Side-chain replacements in an antibody Fv against a thioesterase domain-containing protein

The target was a thioesterase domain-containing protein, possibly just one domain of it: MIFPKNLSLDTLNQFGKGNMLEHLGIVFTKIGDDFIEATMPVDQRTKQPFGLLHGGASVVLAETLGSVASSCCVDPAKQYCIGLDINANHIKAVRDGLVRGIATPIHLGKKTHVWEIKILTEEDQLACISRITMAVLDKKS

The starting Fv, numbered sequentially along each chain, was: VH: QVQLVQSGAEVKKPGASVKVSCKASGYTFTKYYINWVRQAPGQGLEWMGEIDHESDRKYYDEKFQGRVTMTRDTSISTAYMELSRLRSDDTAVYYCARSIFRNGRAMDYWGQGTTVTVSS VL: DIQMTQSPSFLSASVGDRVTITCRASQSIQNFLAWYQQKPEKAPKRLIYKASKLESGVPSRFSGSGSGTEFTLTISSLQPEDFATYYCQQVLFQPWTFGQGTKLEIK

Here is the predicted structure of the unmutated complex.
Amino acid sequence: MIFPKNLSLDTLNQFGKGNMLEHLGIVFTKIGDDFIEATMPVDQRTKQPFGLLHGGASVVLAETLGSVASSCCVDPAKQYCIGLDINANHIKAVRDGLVRGIATPIHLGKKTHVWEIKILTEEDQLACISRITMAVLDKKS
Amino acid sequence: QVQLVQSGAEVKKPGASVKVSCKASGYTFTKYYINWVRQAPGQGLEWMGEIDHESDRKYYDEKFQGRVTMTRDTSISTAYMELSRLRSDDTAVYYCARSIFRNGRAMDYWGQGTTVTVSS
Amino acid sequence: DIQMTQSPSFLSASVGDRVTITCRASQSIQNFLAWYQQKPEKAPKRLIYKASKLESGVPSRFSGSGSGTEFTLTISSLQPEDFATYYCQQVLFQPWTFGQGTKLEIK
Repeated sequence: MIFPKNLSLDTLNQFGKGNMLEHLGIVFTKIGDDFIEATMPVDQRTKQPFGLLHGGASVVLAETLGSVASSCCVDPAKQYCIGLDINANHIKAVRDGLVRGIATPIHLGKKTHVWEIKILTEEDQLACISRITMAVLDKKS
Repeated sequence: QVQLVQSGAEVKKPGASVKVSCKASGYTFTKYYINWVRQAPGQGLEWMGEIDHESDRKYYDEKFQGRVTMTRDTSISTAYMELSRLRSDDTAVYYCARSIFRNGRAMDYWGQGTTVTVSS
Repeated sequence: DIQMTQSPSFLSASVGDRVTITCRASQSIQNFLAWYQQKPEKAPKRLIYKASKLESGVPSRFSGSGSGTEFTLTISSLQPEDFATYYCQQVLFQPWTFGQGTKLEIK
């Protein structure tokens, strides 16, 4: 298990209050041994002008999952994580409902983490594939 | 016709392990999660965990962490649940059931159940 | 973990009665709620998913409603085959917790 044993969904979702995650309706739904899952609605908060899920909203979900997953893999007393680079390929358009994002590790190094994020429709079809690189930085003591 | 057929009843002593099988037919096995749920005599349903339809990823309820192992063999469309260090309060009927996100993760088809009795 | 509380735990009713069973979640689960029926010595059967969607082959006398934290299962005219135990389950936040069950008995 790459996450702390005491990590809970309540803890993760508390971080989403009062910020962009709450505004977009992003909620964490699953913490596995080596992955984190969250959902995001496809509605007025996340749609682009033609009524489909905004590609940028998908990237917010992917960034959130990768950043949170990385932060959970380090000792917060000693280290923190910041995003360096994210890419995304948008595959299937989504008109309504929810999408779910799943972050899995590609690389958990001492100085960098790389995560893959798959964003899936309610029919489990790939809507977006993303990769994020995170820098792992030491806190000054 | 979707079917989940489980292995037969088992009688075990405390401290032993049990491995229950769940053979699927009538659908594409790797498109659905397999859940394991147990029910002690006269008691309600208790969700134990799941195994992902494609990635072999697993989630176990904290109550069973360290004692349960869920696996699958996609070549024979079979899921397995193994529970170790059995105690008398593990006496229950154990069910497998499939689920998928588009159905709100609810379990639409269930196996017939496997009775596991733990007694000395 | 999300606590799911069903009310009542036991219900005695006659054929033809309208029956309502409630399920309360300890925090919002949106519409990620399922209802199951279980007869003695049989596996559970899904009745309702996504809080209000009726499973194919389930009689129209069954209906589900609610969202967020409060949900109901209604049987509009109870039939002899409906005497069983009913469970709700939330499926938004893992682990996917069940309610304690409601046993529906013939009066």

All structures and binding changes here were computed by a model, not measured.

The first mutant combined VH I100R and R102K in CDR-H3. I100 had grazed target D124, and R102 had formed a backbone hydrogen bond with target E122. Predicted binding improved, and both replacements were kept. K102 retained that bond and packed against target E123, while VH R100 lay near target E123 and D124. Positive charge probably suited this acidic loop, though neither replacement was tested alone.

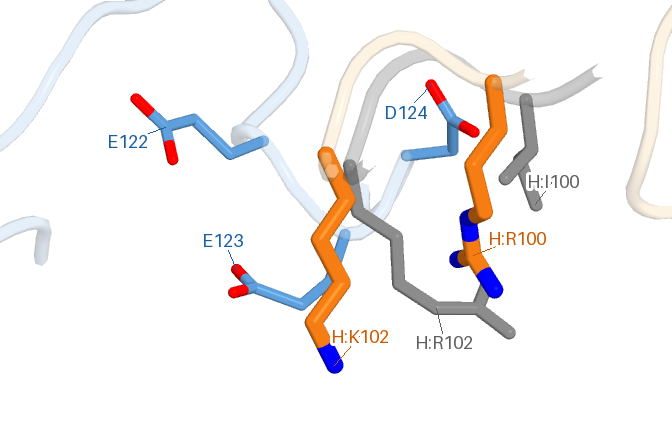
VH I100R and R102K beside target E122, E123 and D124, with old side chains gray, new ones orange and target residues blue. Dashes in these pictures mark polar contacts in a single prediction; some don't hold up in repeat predictions, and the text doesn't count them.

Next came VH G104L with VL F32Y. G104 had made no lasting contact, and F32 had rested on target L98. Computed binding fell far below that of the best design so far. Y32 still met L98 and L104 brushed it, but the salt bridge from VL K50 to target E122 disappeared. The added bulk may have shifted the loops.

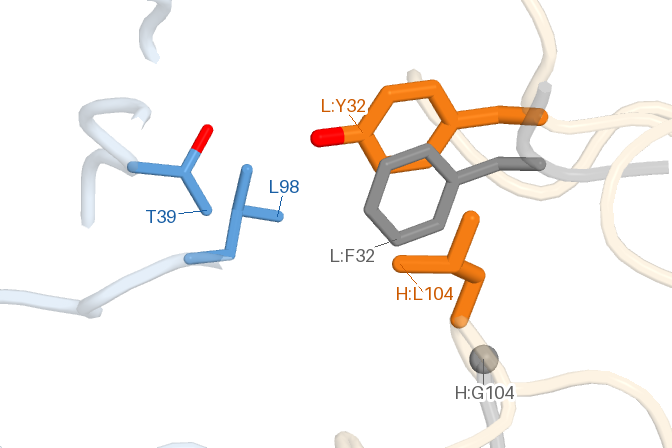
VH G104L and VL F32Y near target T39 and L98.

VL Q30W replaced a glutamine that had lightly touched target V27 and L98. The calculation strongly disfavored it. The tryptophan packed against target P41 and L98, but VL F93 left target F28, and VH R105 came near the like-charged target R100. The new packing may have disturbed the fit elsewhere.

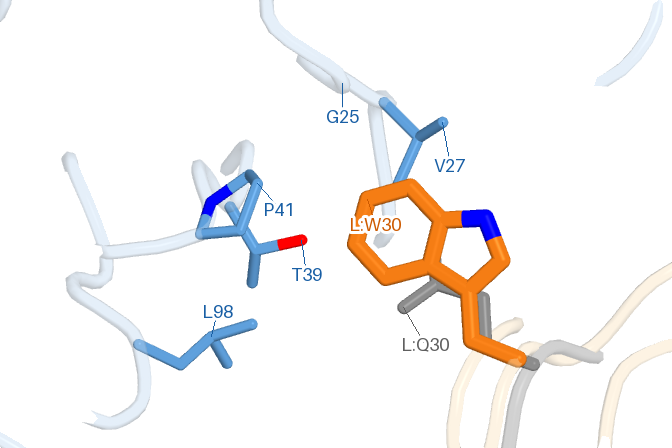
VL Q30W among target G25, V27, T39, P41 and L98.

VH K31H and F101K were tried together. K31 had skimmed target D124, whereas F101 had nestled among target T39, L98, R100 and E122. Predicted binding was greatly reduced, and the complex could not be modelled reliably. Exchanging a well-packed ring for a positive charge beside target R100 was a plausible cause, but K31H may have contributed.

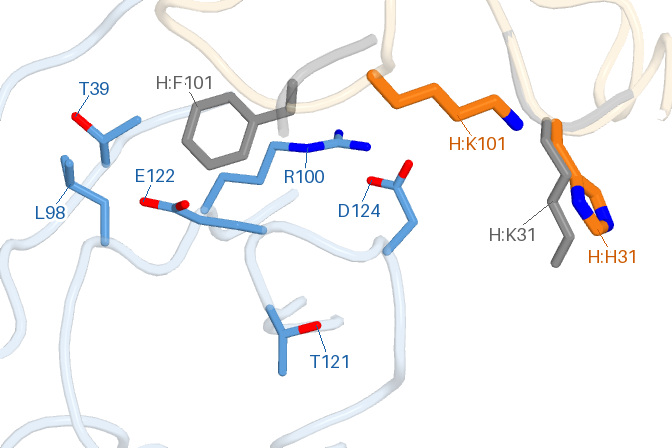
VH K31H and F101K, overlaid on the earlier pose, with target T39, L98, R100, E122 and D124.

Another mutant carried VH R57P, VH R105E and VL Q94L. R57 had leaned on target F35, and R105 had formed a salt bridge with target E37. Q94 had met target K30 and shared a backbone hydrogen bond with target T29. Computed binding dropped steeply. No dependable pose emerged, so contacts could not explain the loss.

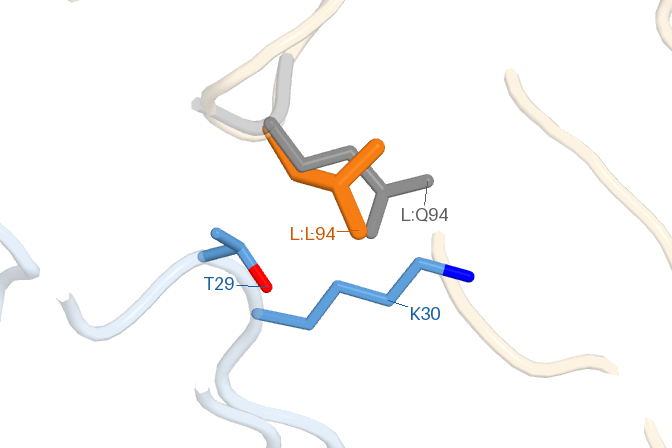
VL Q94L, overlaid on the earlier pose, beside target T29 and K30.

VH R57S was then combined with VL F32R and K50G. The old residues had contacted target F35, L98 and E122, respectively. This set was expected to reduce affinity sharply. R32 still reached L98, but S57 and G50 had no stable partners, and VL W96 came away from target K30. Lost packing and the missing salt bridge to E122 could both have mattered.

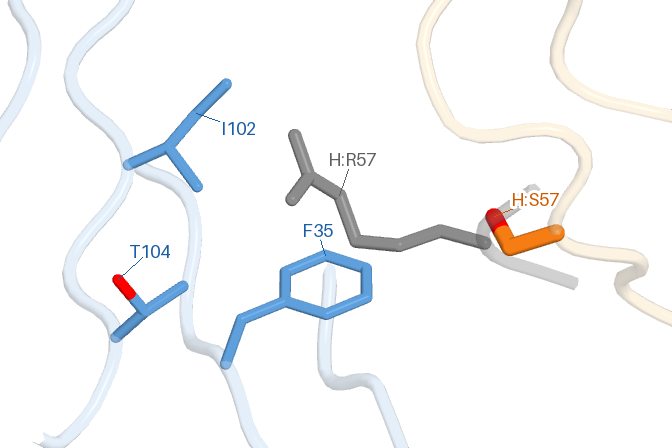
VH R57S near target F35, I102 and T104.

VL F32M, L92N and Q94D altered residues that had lain against target L98, T29 and K30, respectively. Predicted binding was much reduced. D94 kept its backbone hydrogen bond and added a salt bridge to K30, but M32 and N92 made only glancing contact. The new charge pair apparently could not make up for looser packing.

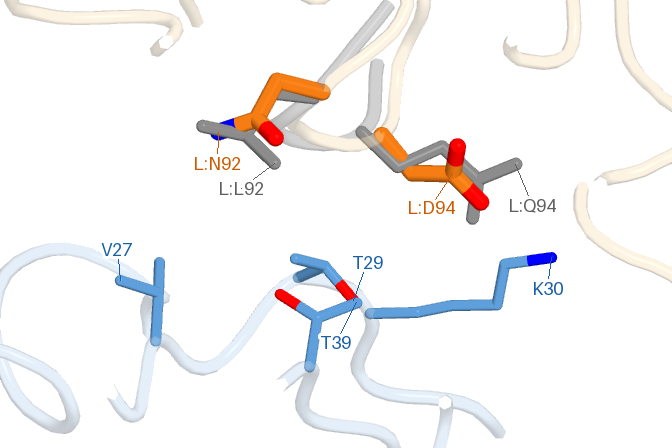
VL L92N and Q94D with target V27, T29, K30 and T39.

VL Q30V returned to the glutamine bordering target V27 and L98. Computed binding went down markedly. Valine made no persistent contact, a small change that hardly explained so large a loss. With both tryptophan and valine disfavored, the position may have needed a flexible, polar side chain.

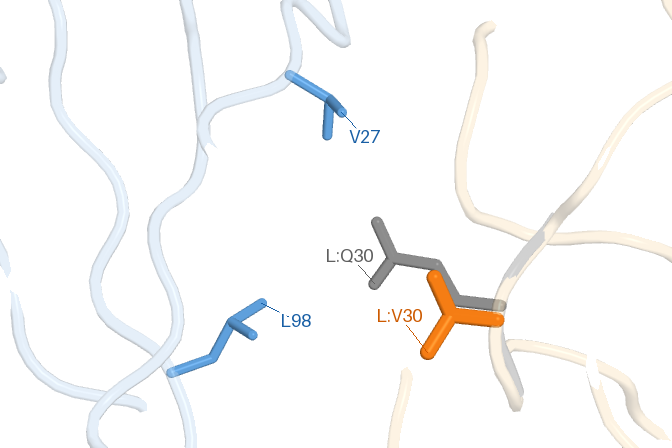
VL Q30V beside target V27 and L98.

VH R105W was paired with VL W96K. R105 had bridged to target E37, and W96 had pressed against target K30. Predicted binding was essentially unchanged, and the pair was not kept. W105 packed against target R100 and VH F101 gained contact with target V99, while K96 had no steady partner. A gain and a loss may have cancelled.

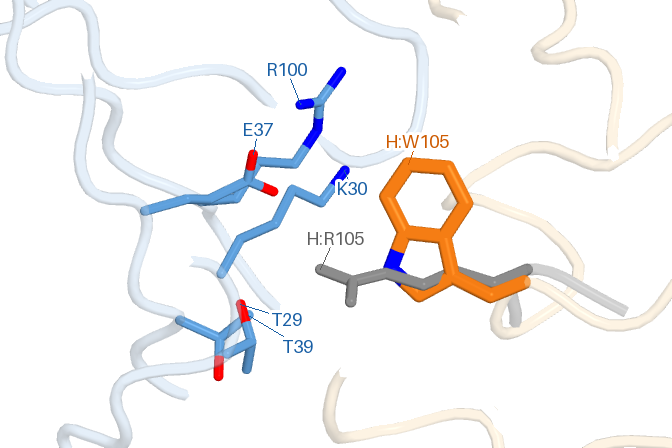
VH R105W, from the paired mutant, with target K30, E37 and R100.

VH R105W was then made alone, again replacing the partner of target E37. The calculation favored it, and it joined the best design so far. The tryptophan lay against target K30 and R100. Between these basic residues, a neutral ring probably fitted better than another positive charge, even at the cost of a salt bridge. The comparison also implied that VL W96K had offset this benefit.

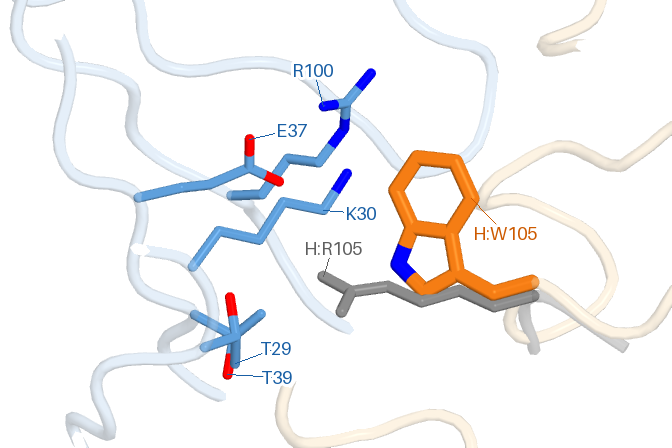
VH R105W alone, with target K30, E37 and R100.

The following mutant held VH K102H with VL Q27H and F93V. K102 had hydrogen-bonded to the backbone of target E122, Q27 had hydrogen-bonded to target D10, and F93 had covered target L9 and F28. Computed binding fell heavily, and the Fv could not be placed with confidence. Disturbing several anchors at once may have been too much, but none could be singled out.

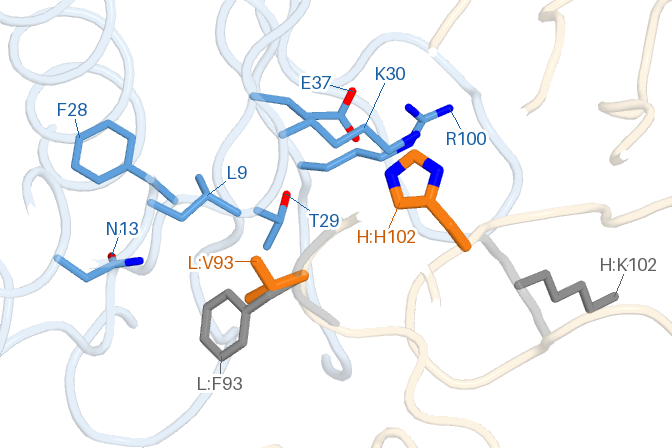
VH K102H and VL F93V, overlaid on the earlier pose, with target residues including L9, N13, F28 and R100.

VH E54L was tested with VL V91G and Q94N. E54 and V91 had lacked stable target contacts, while Q94 had engaged target T29 and K30. The combination was expected to enhance affinity and became the best design so far. N94 preserved the glutamine's contacts, and L54 and G91 made no steady ones. VH K102 packed against target E123, while VH W105 left target K30. These shifts did not clearly explain the gain.

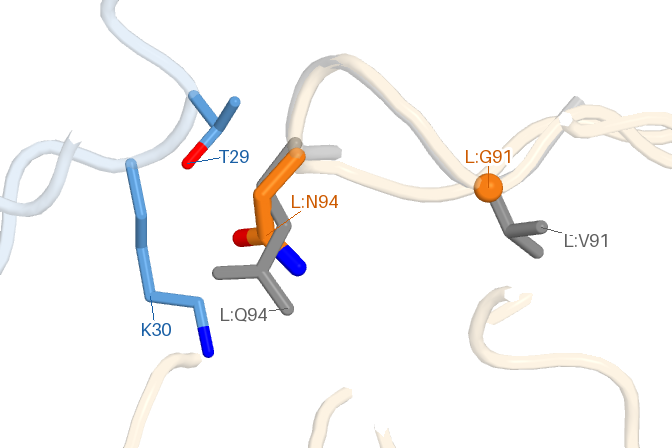
VL V91G and Q94N near target T29 and K30.

VH S55D changed a CDR-H2 serine with no regular target partner. Predicted binding stayed about the same, so serine was retained. The aspartate only brushed target K118, probably too loosely for the opposite charges to help.

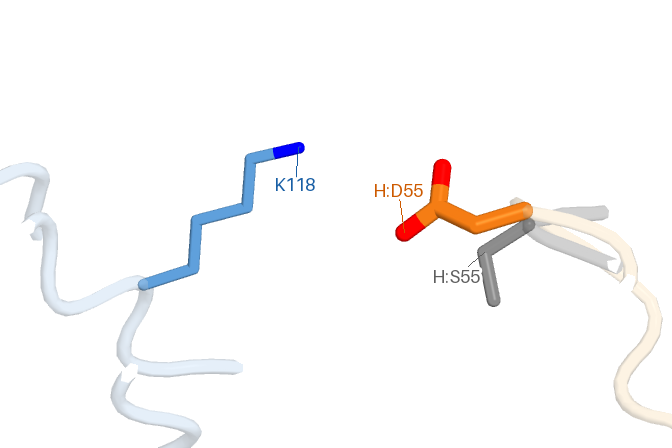
VH S55D beside target K118.

VH Y33N came with VL F32Y and F93Y. Y33 had hydrogen-bonded to target R100, F32 had rested on target L98, and F93 had met target L9 and V27. Computed binding went down. N33 merely grazed target K30, Y32 stayed on L98, and Y93 contacted target L9 and F28. Contacts in CDR-H2 also shifted, including a new salt bridge from VH R57 to target D34. Losing the hydrogen bond may have outweighed such gains, although the new tyrosines could also have been responsible.

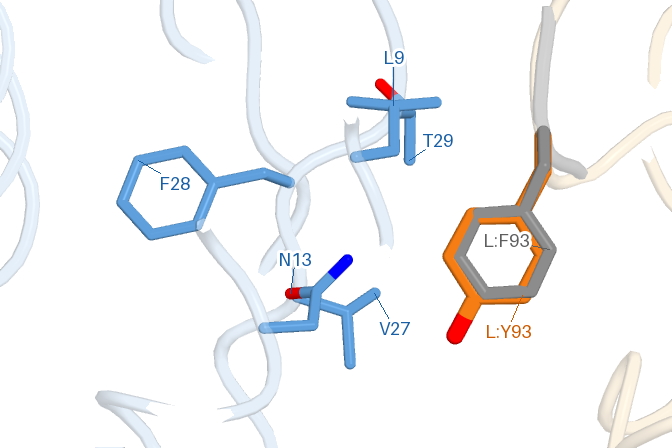
VL F93Y among target L9, N13, V27, F28 and T29.

The best design overall carried VH E54L, I100R, R102K and R105W with VL V91G and Q94N, and its predicted binding was greatly improved over the start.

Its sequence was: VH: QVQLVQSGAEVKKPGASVKVSCKASGYTFTKYYINWVRQAPGQGLEWMGEIDHLSDRKYYDEKFQGRVTMTRDTSISTAYMELSRLRSDDTAVYYCARSRFKNGWAMDYWGQGTTVTVSS VL: DIQMTQSPSFLSASVGDRVTITCRASQSIQNFLAWYQQKPEKAPKRLIYKASKLESGVPSRFSGSGSGTEFTLTISSLQPEDFATYYCQQGLFNPWTFGQGTKLEIK

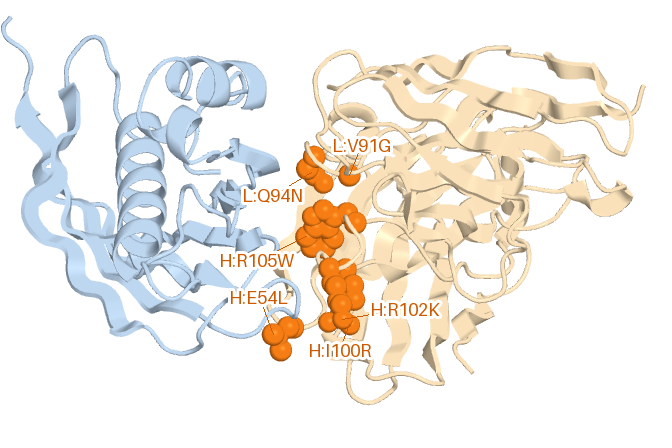
The final complex, with the target pale blue, the Fv pale orange and side chains that differ from the start as orange spheres.

Against this target, the predictions favored aromatic and hydrophobic side chains over the exposed strands: VH F101 and W105 around target R100, VL F32 on target L98, VL L92 on target T29, VL W96 on target K30, and VL F93 between target V27 and the helix residue L9. They also favored complementary charge, with basic VH R100 and K102 near the target's E122 to D124 loop and VH E50 paired with target K30. Hydrogen bonds from VH Y33, VL Q27 and the backbone of VL N94 completed the modelled interface.

The calculation disfavored hydrophobic replacements of VL Q30, lysine at VL 96, and combinations that stripped away existing packing, even when a salt bridge was gained. Only the preferences at VH 105, VL 30 and VL 96 were isolated, so the others remained less certain.